Target, a DinB superfamily protein from Bacteroidota (possibly one domain of it): MKLAQQLANRLNEVLINGKWVTGTNIKSEIINLDWKTATKKINNLNSIADLVFHIDYYIAGVLNVLEGGDLEIKDKFSFNYPPIKSKKDWNALVSKFCKDSEKFITLVSNFTDKELKNSFVNPKYGDFYRNINVIIEHSYYHFGQIILLKKMLKPITKD

Starting design, a 91-residue minibinder: LNVYNPDSPYYDEARKIFKEGYEKGLTGFEVQNELKKYLKSKGIREKVIFPFAVKAFRQYAEEGAVGDPDEALDRALRNASRALDAAQRAQ

Computed backbone of the complex, before any changes:
């Protein structure tokens, strides 16, 4: 299996349709989540919606570069999105996450080994191989937070 | 606007960018960056153009290594032209 396809498979596993590492994936955990649960903040912690936007912010930013755009990622904007005020708003964020993720997976799968060694924008950001791996690692890190928040927000059943 | 179409005023420079990139051993993303730089100098910012450059150059480089490079270039640009036309019609 080519290196690019291995990276694409790992992205698909965490983002869209996998269960080998964690028994589940981000899409599966959020696609049917109630929007009021998704926007609930426990103390001063980020909500599930905050984390889904945050994960997608970096995916979309790298995707823009792969499509010939400029690197526009700035960490200070990584939680800056319009308030979610309805089921429709939440479904739009989830849909964007899935669309960006699927497109990113497809574009990553087409990389050559030589392209993976190209500098990402310029040498100070490392190569494409490193940046795709950072997306995978960043996604798992915040996915753990999403799962914990879901467990904390589940109603307690009395028996 | 279809820079991969021979009727485009930008076609000759796009073709030259591909050919020089092949001769220098550039990757598809390096050629995309060169094309982006050229088109920005002409005031063209349409992002839809650039993904097709990467795909076309990968095809050109692969096929040119085992066949006639000039024929591979012409075929790759024709394919990019058709794909861009299709993408623009879908909008």
């Amino acid at each position: 299996m080519k290196l690019a396809q291995q990276l694409a498979n790992r992205l698909n596993e965490v983002l869209i349709n996998g269960k080998w590492v964690t028994g589940t994936n981000i899409k599966s955990e959020i696609i049917n989540l109630d929007w009021k649960t998704a926007t609930k903040k426990i103390n001063n912690l980020n909500s599930i919606a905050d984390l889904v936007f945050h994960i997608d912010y970096y995916i979309a930013g790298v995707l823009n570069v792969l499509e010939g755009g400029d690197l526009e990622i700035k960490d200070k904007f990584s939680f800056n999105y319009p308030p979610i005020k309805s089921k429709k708003d939440w479904n739009a964020l989830v849909s964007k996450f899935c669309k960006d993720s699927e497109k990113f997976i497809t574009l990553v799968s087409n990389f050559t080994d030589k392209e993976l060694k190209n500098s990402f924008v310029n040498p100070k950001y490392g190569d494409f191989y490193r940046n795709i791996n950072v997306i995978i690692e960043h996604s798992y890190y915040h996915f753990g937070q999403i799962i914990l928040l879901k467990k904390m927000l589940k109603p307690i059943t009395k028996d | 606007l279809n820079v991969y179409n021979p009727d485009s005023p930008y076609y000759d420079e796009a073709r030259k960018i591909f050919k020089e990139g092949y001769e220098k051993g550039l990757t598809g993303f390096e050629v995309q960056n060169e094309l982006k730089k050229y088109l920005k100098s002409k005031g063209i910012r349409e992002k839809v153009i650039f993904p097709f450059a990467v795909k076309a150059f990968r095809q050109y480089a692969e096929e040119g290594a085992v066949g006639d490079p000039d024929e591979a270039l012409d075929r790759a640009l024709r394919n990019a032209s058709r794909a861009l036309d299709a993408a623009q019609r879908a909008q």

The site had two neighbouring parts. One included the target's Asn64, Leu66 and Glu67 and the loop of Gly68, Gly69 and Asp70. The other mixed hydrophobic Leu107, Phe111 and Phe128 with polar Asn110, Lys114, Glu115 and Asn118. The starting binder met this surface with its second and third helices and the loop leading into the second. All structures and effects on binding described here were predicted by computer, not measured at the bench.

A script chose the mutations, applying each trial to the best design so far, called the baseline. Mutated positions always belong to the binder.

## Trial 1: positions 29 and 30

With arginine in place of Phe29 and leucine in place of Glu30, the design ranked far worse. In the second helix, Phe29 had rested against the target's Leu66, Phe111 and Glu115, and Glu30 against its Asn118. The variant could not be placed reliably on the target. Putting a charge into a partly hydrophobic patch may have been costly, but the two mutations could not be judged separately.

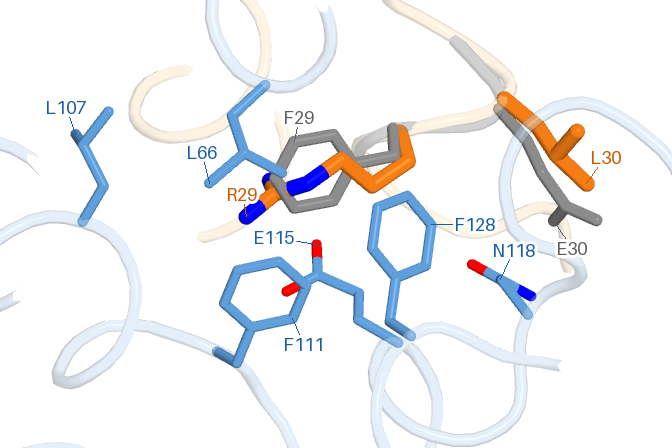
Arginine in place of Phe29 and leucine in place of Glu30, overlaid on the earlier pose near the target's Leu66, Phe111, Glu115 and Asn118, with old side chains gray, new ones orange and target residues blue. Dashes in these pictures mark polar contacts in a single prediction; only those that persist from model to model count as bonds in the text.

## Trial 2: position 36

Leucine in place of Lys36 ranked far worse. From the second helix, the lysine had hydrogen-bonded to the backbone of the target's Gly68 and Gly69 and formed a salt bridge with Asp70. A leucine side chain can do neither, which probably explains why no dependable binding mode emerged.

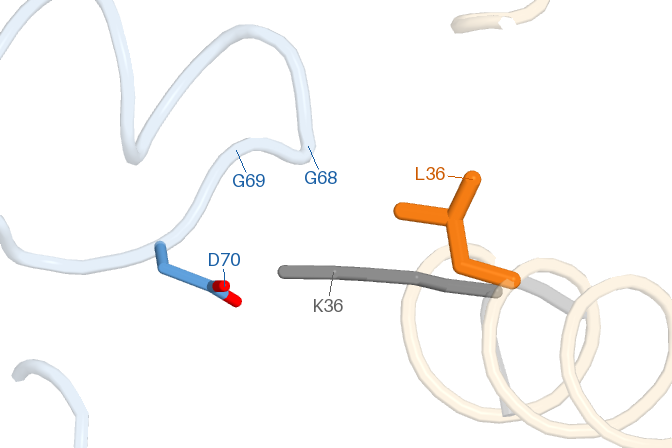
Leucine in place of Lys36, overlaid on the earlier pose beside the target's Gly68, Gly69 and Asp70.

## Trial 3: position 51

Histidine in place of Pro51 ranked better and became the baseline. Both residues lay against the target's Glu67 from the third helix. Elsewhere, the binder's Lys47 gained contact with the target's Gly69, while Phe29 lost touch with Leu66 and Lys36 lost its salt bridge to Asp70. These shifts did not clearly explain the gain. Removing a proline may have suited the helix, or the larger polar ring may have fitted better beside the glutamate.

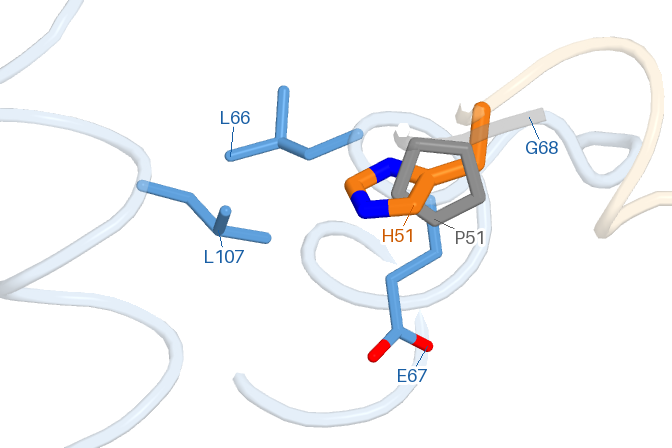
Histidine in place of Pro51, with the target's Leu66, Glu67, Gly68 and Leu107.

## Trial 4: position 27

The design ranked far worse with tyrosine in place of Thr27. This loop threonine had nestled against the target's Lys114, Glu115 and Asn118, hydrogen-bonding to the last. The variant's placement was too uncertain to yield contacts. Tyrosine also has a hydroxyl, but carries it at the far end of a bulky ring, probably out of position for the same bond.

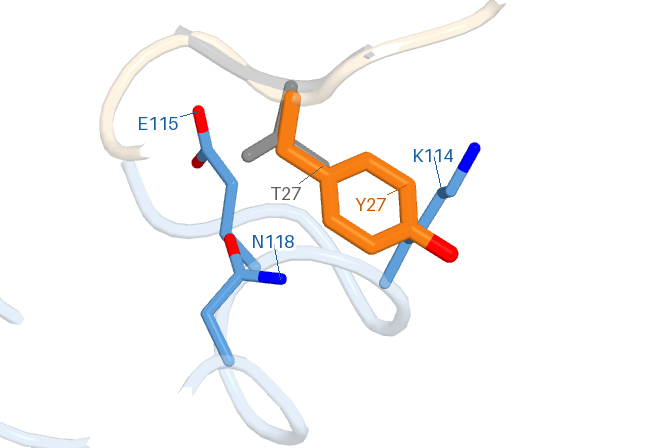
Tyrosine in place of Thr27, overlaid on the earlier pose near the target's Lys114, Glu115 and Asn118.

## Trial 5: positions 30 and 40

Alanine in place of Glu30, together with glutamate in place of Lys40, ranked far worse. In the baseline, Glu30 touched the target's Asn118, and Lys40, further along the second helix, formed a salt bridge with its Asp70. No trustworthy complex was predicted for the variant. Alanine may have been too short to reach Asn118, and the new glutamate may have repelled Asp70; either could have been responsible.

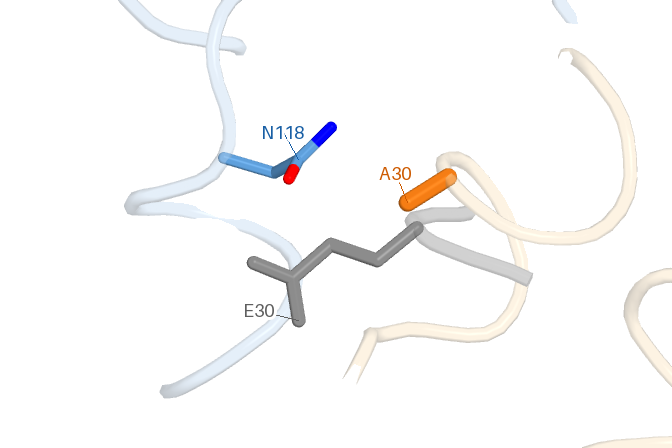
Alanine in place of Glu30, with the target's Asn118.

## Trial 6: position 29

With isoleucine in place of Phe29, the design ranked better, and the mutation was carried forward. The phenylalanine had by now been touching the target's Phe111, Glu115 and Phe128. Isoleucine kept these partners and added Asn118. The binder's His51 also reached the target's Leu107, although Thr27 lost its close packing with Asn118 and Arg58 its hydrogen bond to the Asn110 backbone. A compact, branched hydrophobic side chain seemed to fit beside the target's aromatic rings better than another ring did.

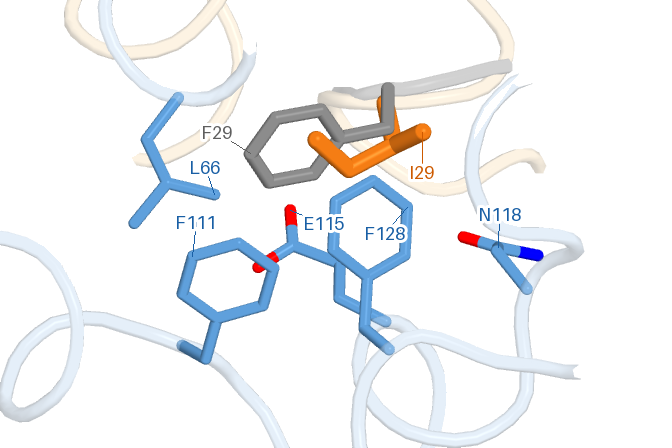
Isoleucine in place of Phe29, with the target's Leu66, Phe111, Glu115, Asn118 and Phe128.

## Trial 7: positions 29 and 51

Combining histidine in place of Ile29 with lysine in place of His51 gave a design that ranked far worse. Ile29 had sat among the target's Phe111, Glu115, Asn118 and Phe128, and His51 against its Glu67 and Leu107. The prediction settled on no convincing arrangement. Both mutations put more polar groups near hydrophobic target residues, but this trial could not apportion the loss.

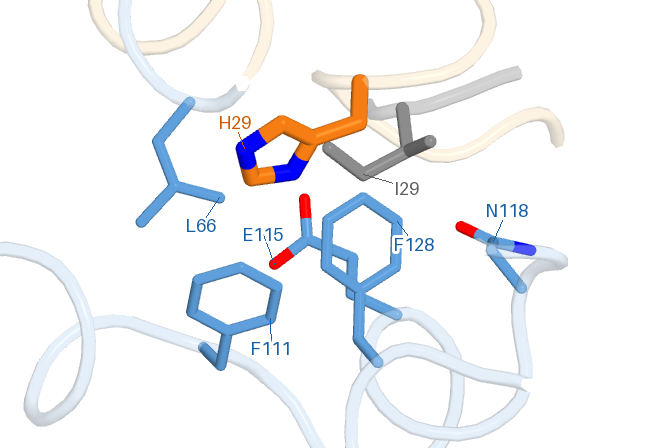
Histidine in place of Ile29, with the target's Leu66, Phe111, Glu115, Asn118 and Phe128.

## Trial 8: position 58

Leucine in place of Arg58 ranked far worse. From the third helix, the arginine had leaned on the target's Asn110 and formed a salt bridge with Glu115. With the shorter, uncharged leucine, the binder's position became uncertain, suggesting that the charge pair helped to anchor it.

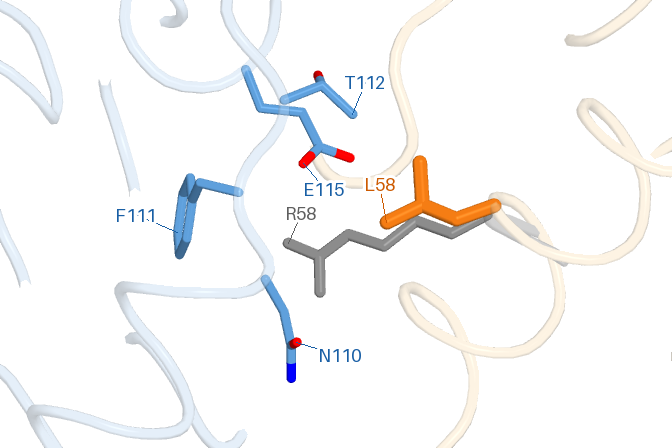
Leucine in place of Arg58, overlaid on the earlier pose near the target's Asn110, Phe111 and Glu115.

## Trial 9: position 27

Valine in place of Thr27 ranked far worse. It still touched the target's Lys114 and Glu115, but the hydrogen bond to Asn118 disappeared. The binder's Ile29 lost contact with that asparagine too, Glu30 lost a hydrogen bond to it, and Lys36 lost its packing against the target's Gly68. Recovering the salt bridge from Lys36 to Asp70 and the bond from Arg58 to the Asn110 backbone did not compensate. Valine is nearly threonine's shape, with a methyl where the hydroxyl was, so that hydroxyl probably organised the contacts around Asn118.

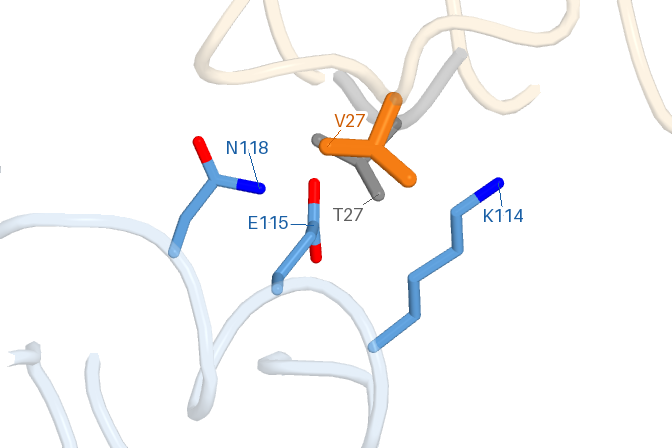
Valine in place of Thr27, with the target's Lys114, Glu115 and Asn118.

## Trial 10: position 29

On its own, histidine in place of Ile29 ranked far worse. The isoleucine's contacts with the target's Phe111, Glu115, Asn118 and Phe128 gave way to a complex that could not be modelled reliably. A polar ring apparently suited this patch poorly. This mutation would have been enough to account for trial 7, leaving the effect of lysine at 51 unknown.

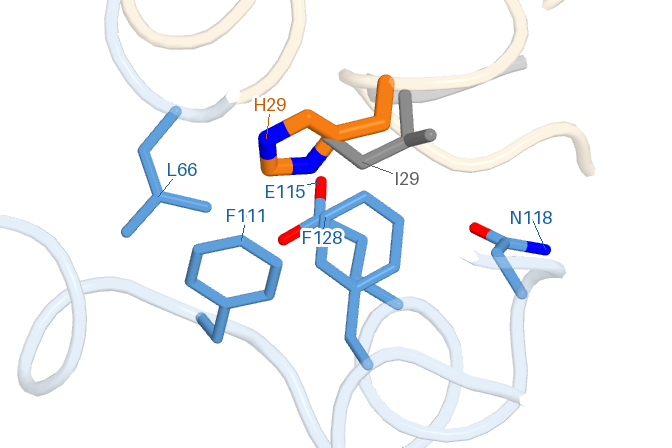
Histidine in place of Ile29, overlaid on the earlier pose near the target's Phe111, Glu115, Asn118 and Phe128.

## Trial 11: positions 30 and 40

The variant with serine in place of Glu30 and asparagine in place of Lys40 ranked far worse. Glu30 had touched and hydrogen-bonded to the target's Asn118, while Lys40 had paired with its Asp70. Again the binder found no well-defined placement. Both replacements were polar but shorter, so they may have fallen short of their partners, though neither was tested alone.

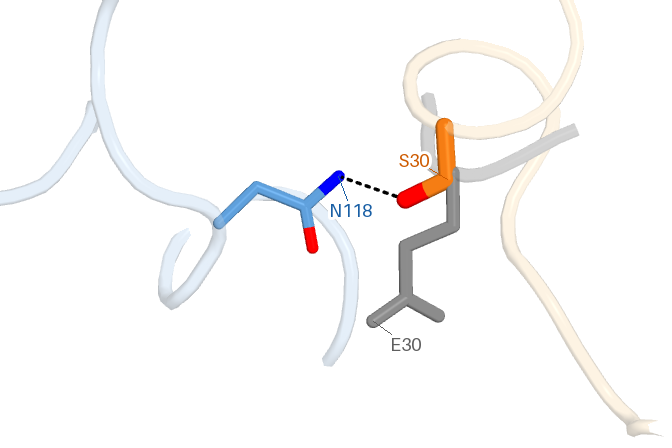
Serine in place of Glu30, with the target's Asn118.

## Trial 12: positions 40 and 48

Tyrosine in place of Lys40, along with alanine in place of Val48, ranked better, and both entered the baseline. The lysine's salt bridge to the target's Asp70 became a hydrogen bond from the tyrosine, while the binder's Lys36 lost its packing against Gly68. Position 48, in the third helix, had no steady contact with the target before or after. Positive charge was thus dispensable at 40 in this design, perhaps because tyrosine still reached the aspartate. The gain belonged to the pair, since Ala48 could have acted through the binder's own fold.

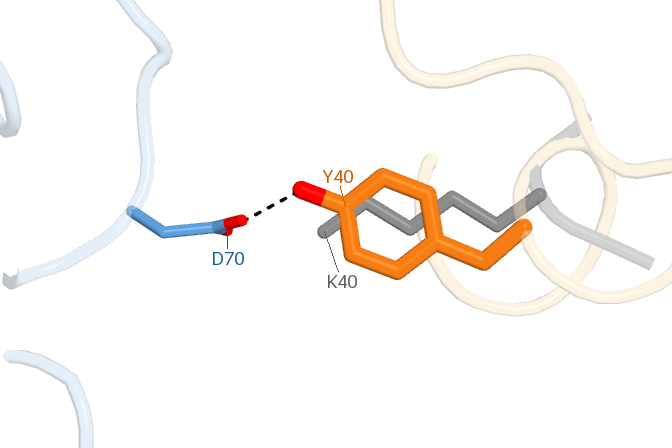
Tyrosine in place of Lys40, with the target's Asp70.

## Trial 13: position 27

Tried on the updated baseline, valine in place of Thr27 again ranked far worse. Contact with the target's Lys114 and Glu115 survived, and the binder's Ile29 gained a backbone hydrogen bond to Glu115. However, positions 27 and 30 both lost their hydrogen bonds to Asn118. Seeing the same losses in two backgrounds strengthened the case for the threonine hydroxyl.

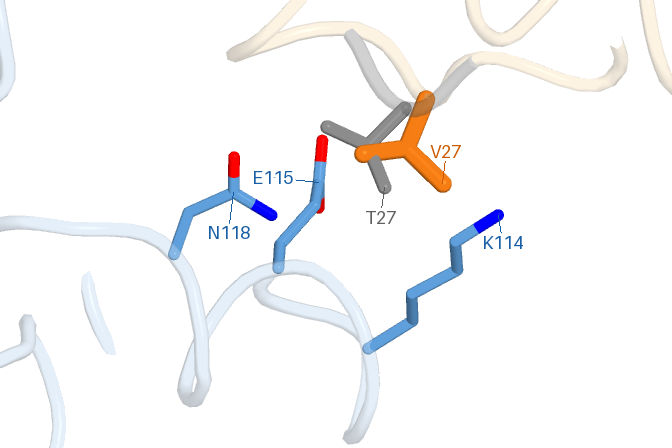
Valine in place of Thr27, beside the target's Lys114, Glu115 and Asn118.

## Trial 14: position 50

With valine in place of Phe50, the design ranked far worse. Both side chains touched the target's Gly68 from the third helix. Nearby, the binder's Arg45 lost a salt bridge with Asp70, and Lys47 lost contact with Gly68. In exchange, Lys36 and Tyr40 gained interactions with Asp70, and Arg58 bonded to the Asn110 backbone. This reshuffling did not readily explain so large a drop. Glycine leaves the backbone exposed, and a broad ring may have covered it better than valine could.

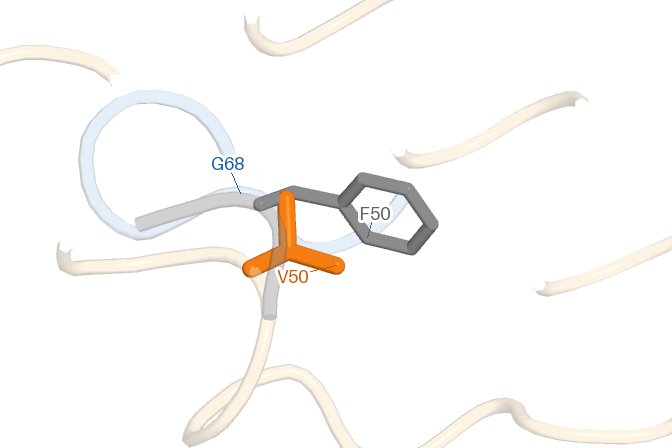
Valine in place of Phe50, with the target's Gly68.

## Trial 15: positions 29 and 51

Methionine in place of Ile29, paired with threonine in place of His51, ranked far worse. Methionine kept the target's Phe111, Glu115 and Phe128 as partners but lost Asn118. Threonine hydrogen-bonded to the backbone of the target's Glu67, giving up the histidine's packing against Glu67 and Leu107. The binder's Lys36 regained its salt bridge to Asp70, and Lys47 lost contact with Gly68. The new polar bonds seemingly could not make up for a looser fit, but neither mutation could be singled out.

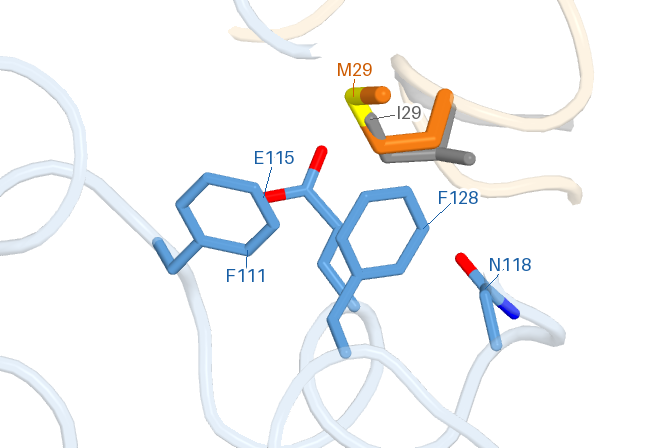
Methionine in place of Ile29, with the target's Phe111, Glu115, Asn118 and Phe128.

## The overall result

The best design came from trial 12 and carried Ile29, Tyr40, Ala48 and His51. It ranked far better than the start, and its interface was predicted with confidence.

Final sequence: LNVYNPDSPYYDEARKIFKEGYEKGLTGIEVQNELKKYLYSKGIREKAIFHFAVKAFRQYAEEGAVGDPDEALDRALRNASRALDAAQRAQ

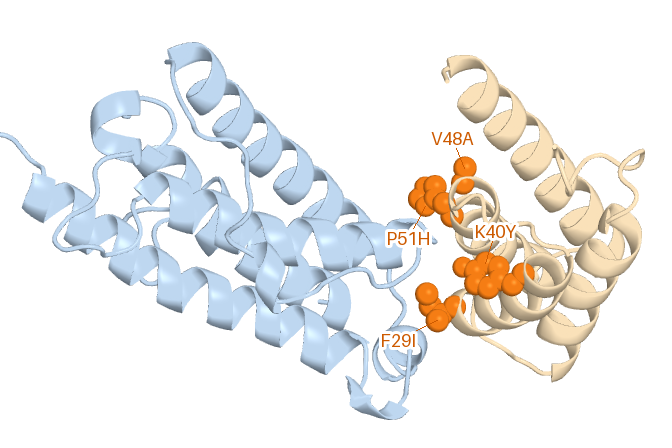
The whole final complex, with the target pale blue, the binder pale orange and side chains that differ from the start as orange spheres.

## What the target wanted

Around the target's Asn118 and Phe111, the predictions favored a small hydroxyl-bearing threonine at binder position 27 and a hydrophobic side chain at 29, with isoleucine preferred to phenylalanine. Glu30 bonded to Asn118 and looked worth keeping, though it was never mutated alone. The backbones of the binder's Gly25 and Gly28 bonded to the target's Lys114 and Glu115, and Arg58 supplied a positive partner for Glu115.

Along the target's stretch from Glu67 to Asp70, the predictions favored Lys36 for bonding to the glycine backbones, a broad ring at 50, and histidine over proline at 51. Tyr40, introduced with Ala48, offered Asp70 a hydrogen bond. The binder's Arg45 and Lys47, never varied, paired with Asp70 and Glu67 respectively.

The choices to avoid, on these predictions, were valine or tyrosine at 27, histidine at 29, leucine at 36 or 58, and valine at 50. An extra salt bridge was a poor guide by itself: the one from the binder's Lys36 to the target's Asp70 reappeared in several designs that ranked far worse.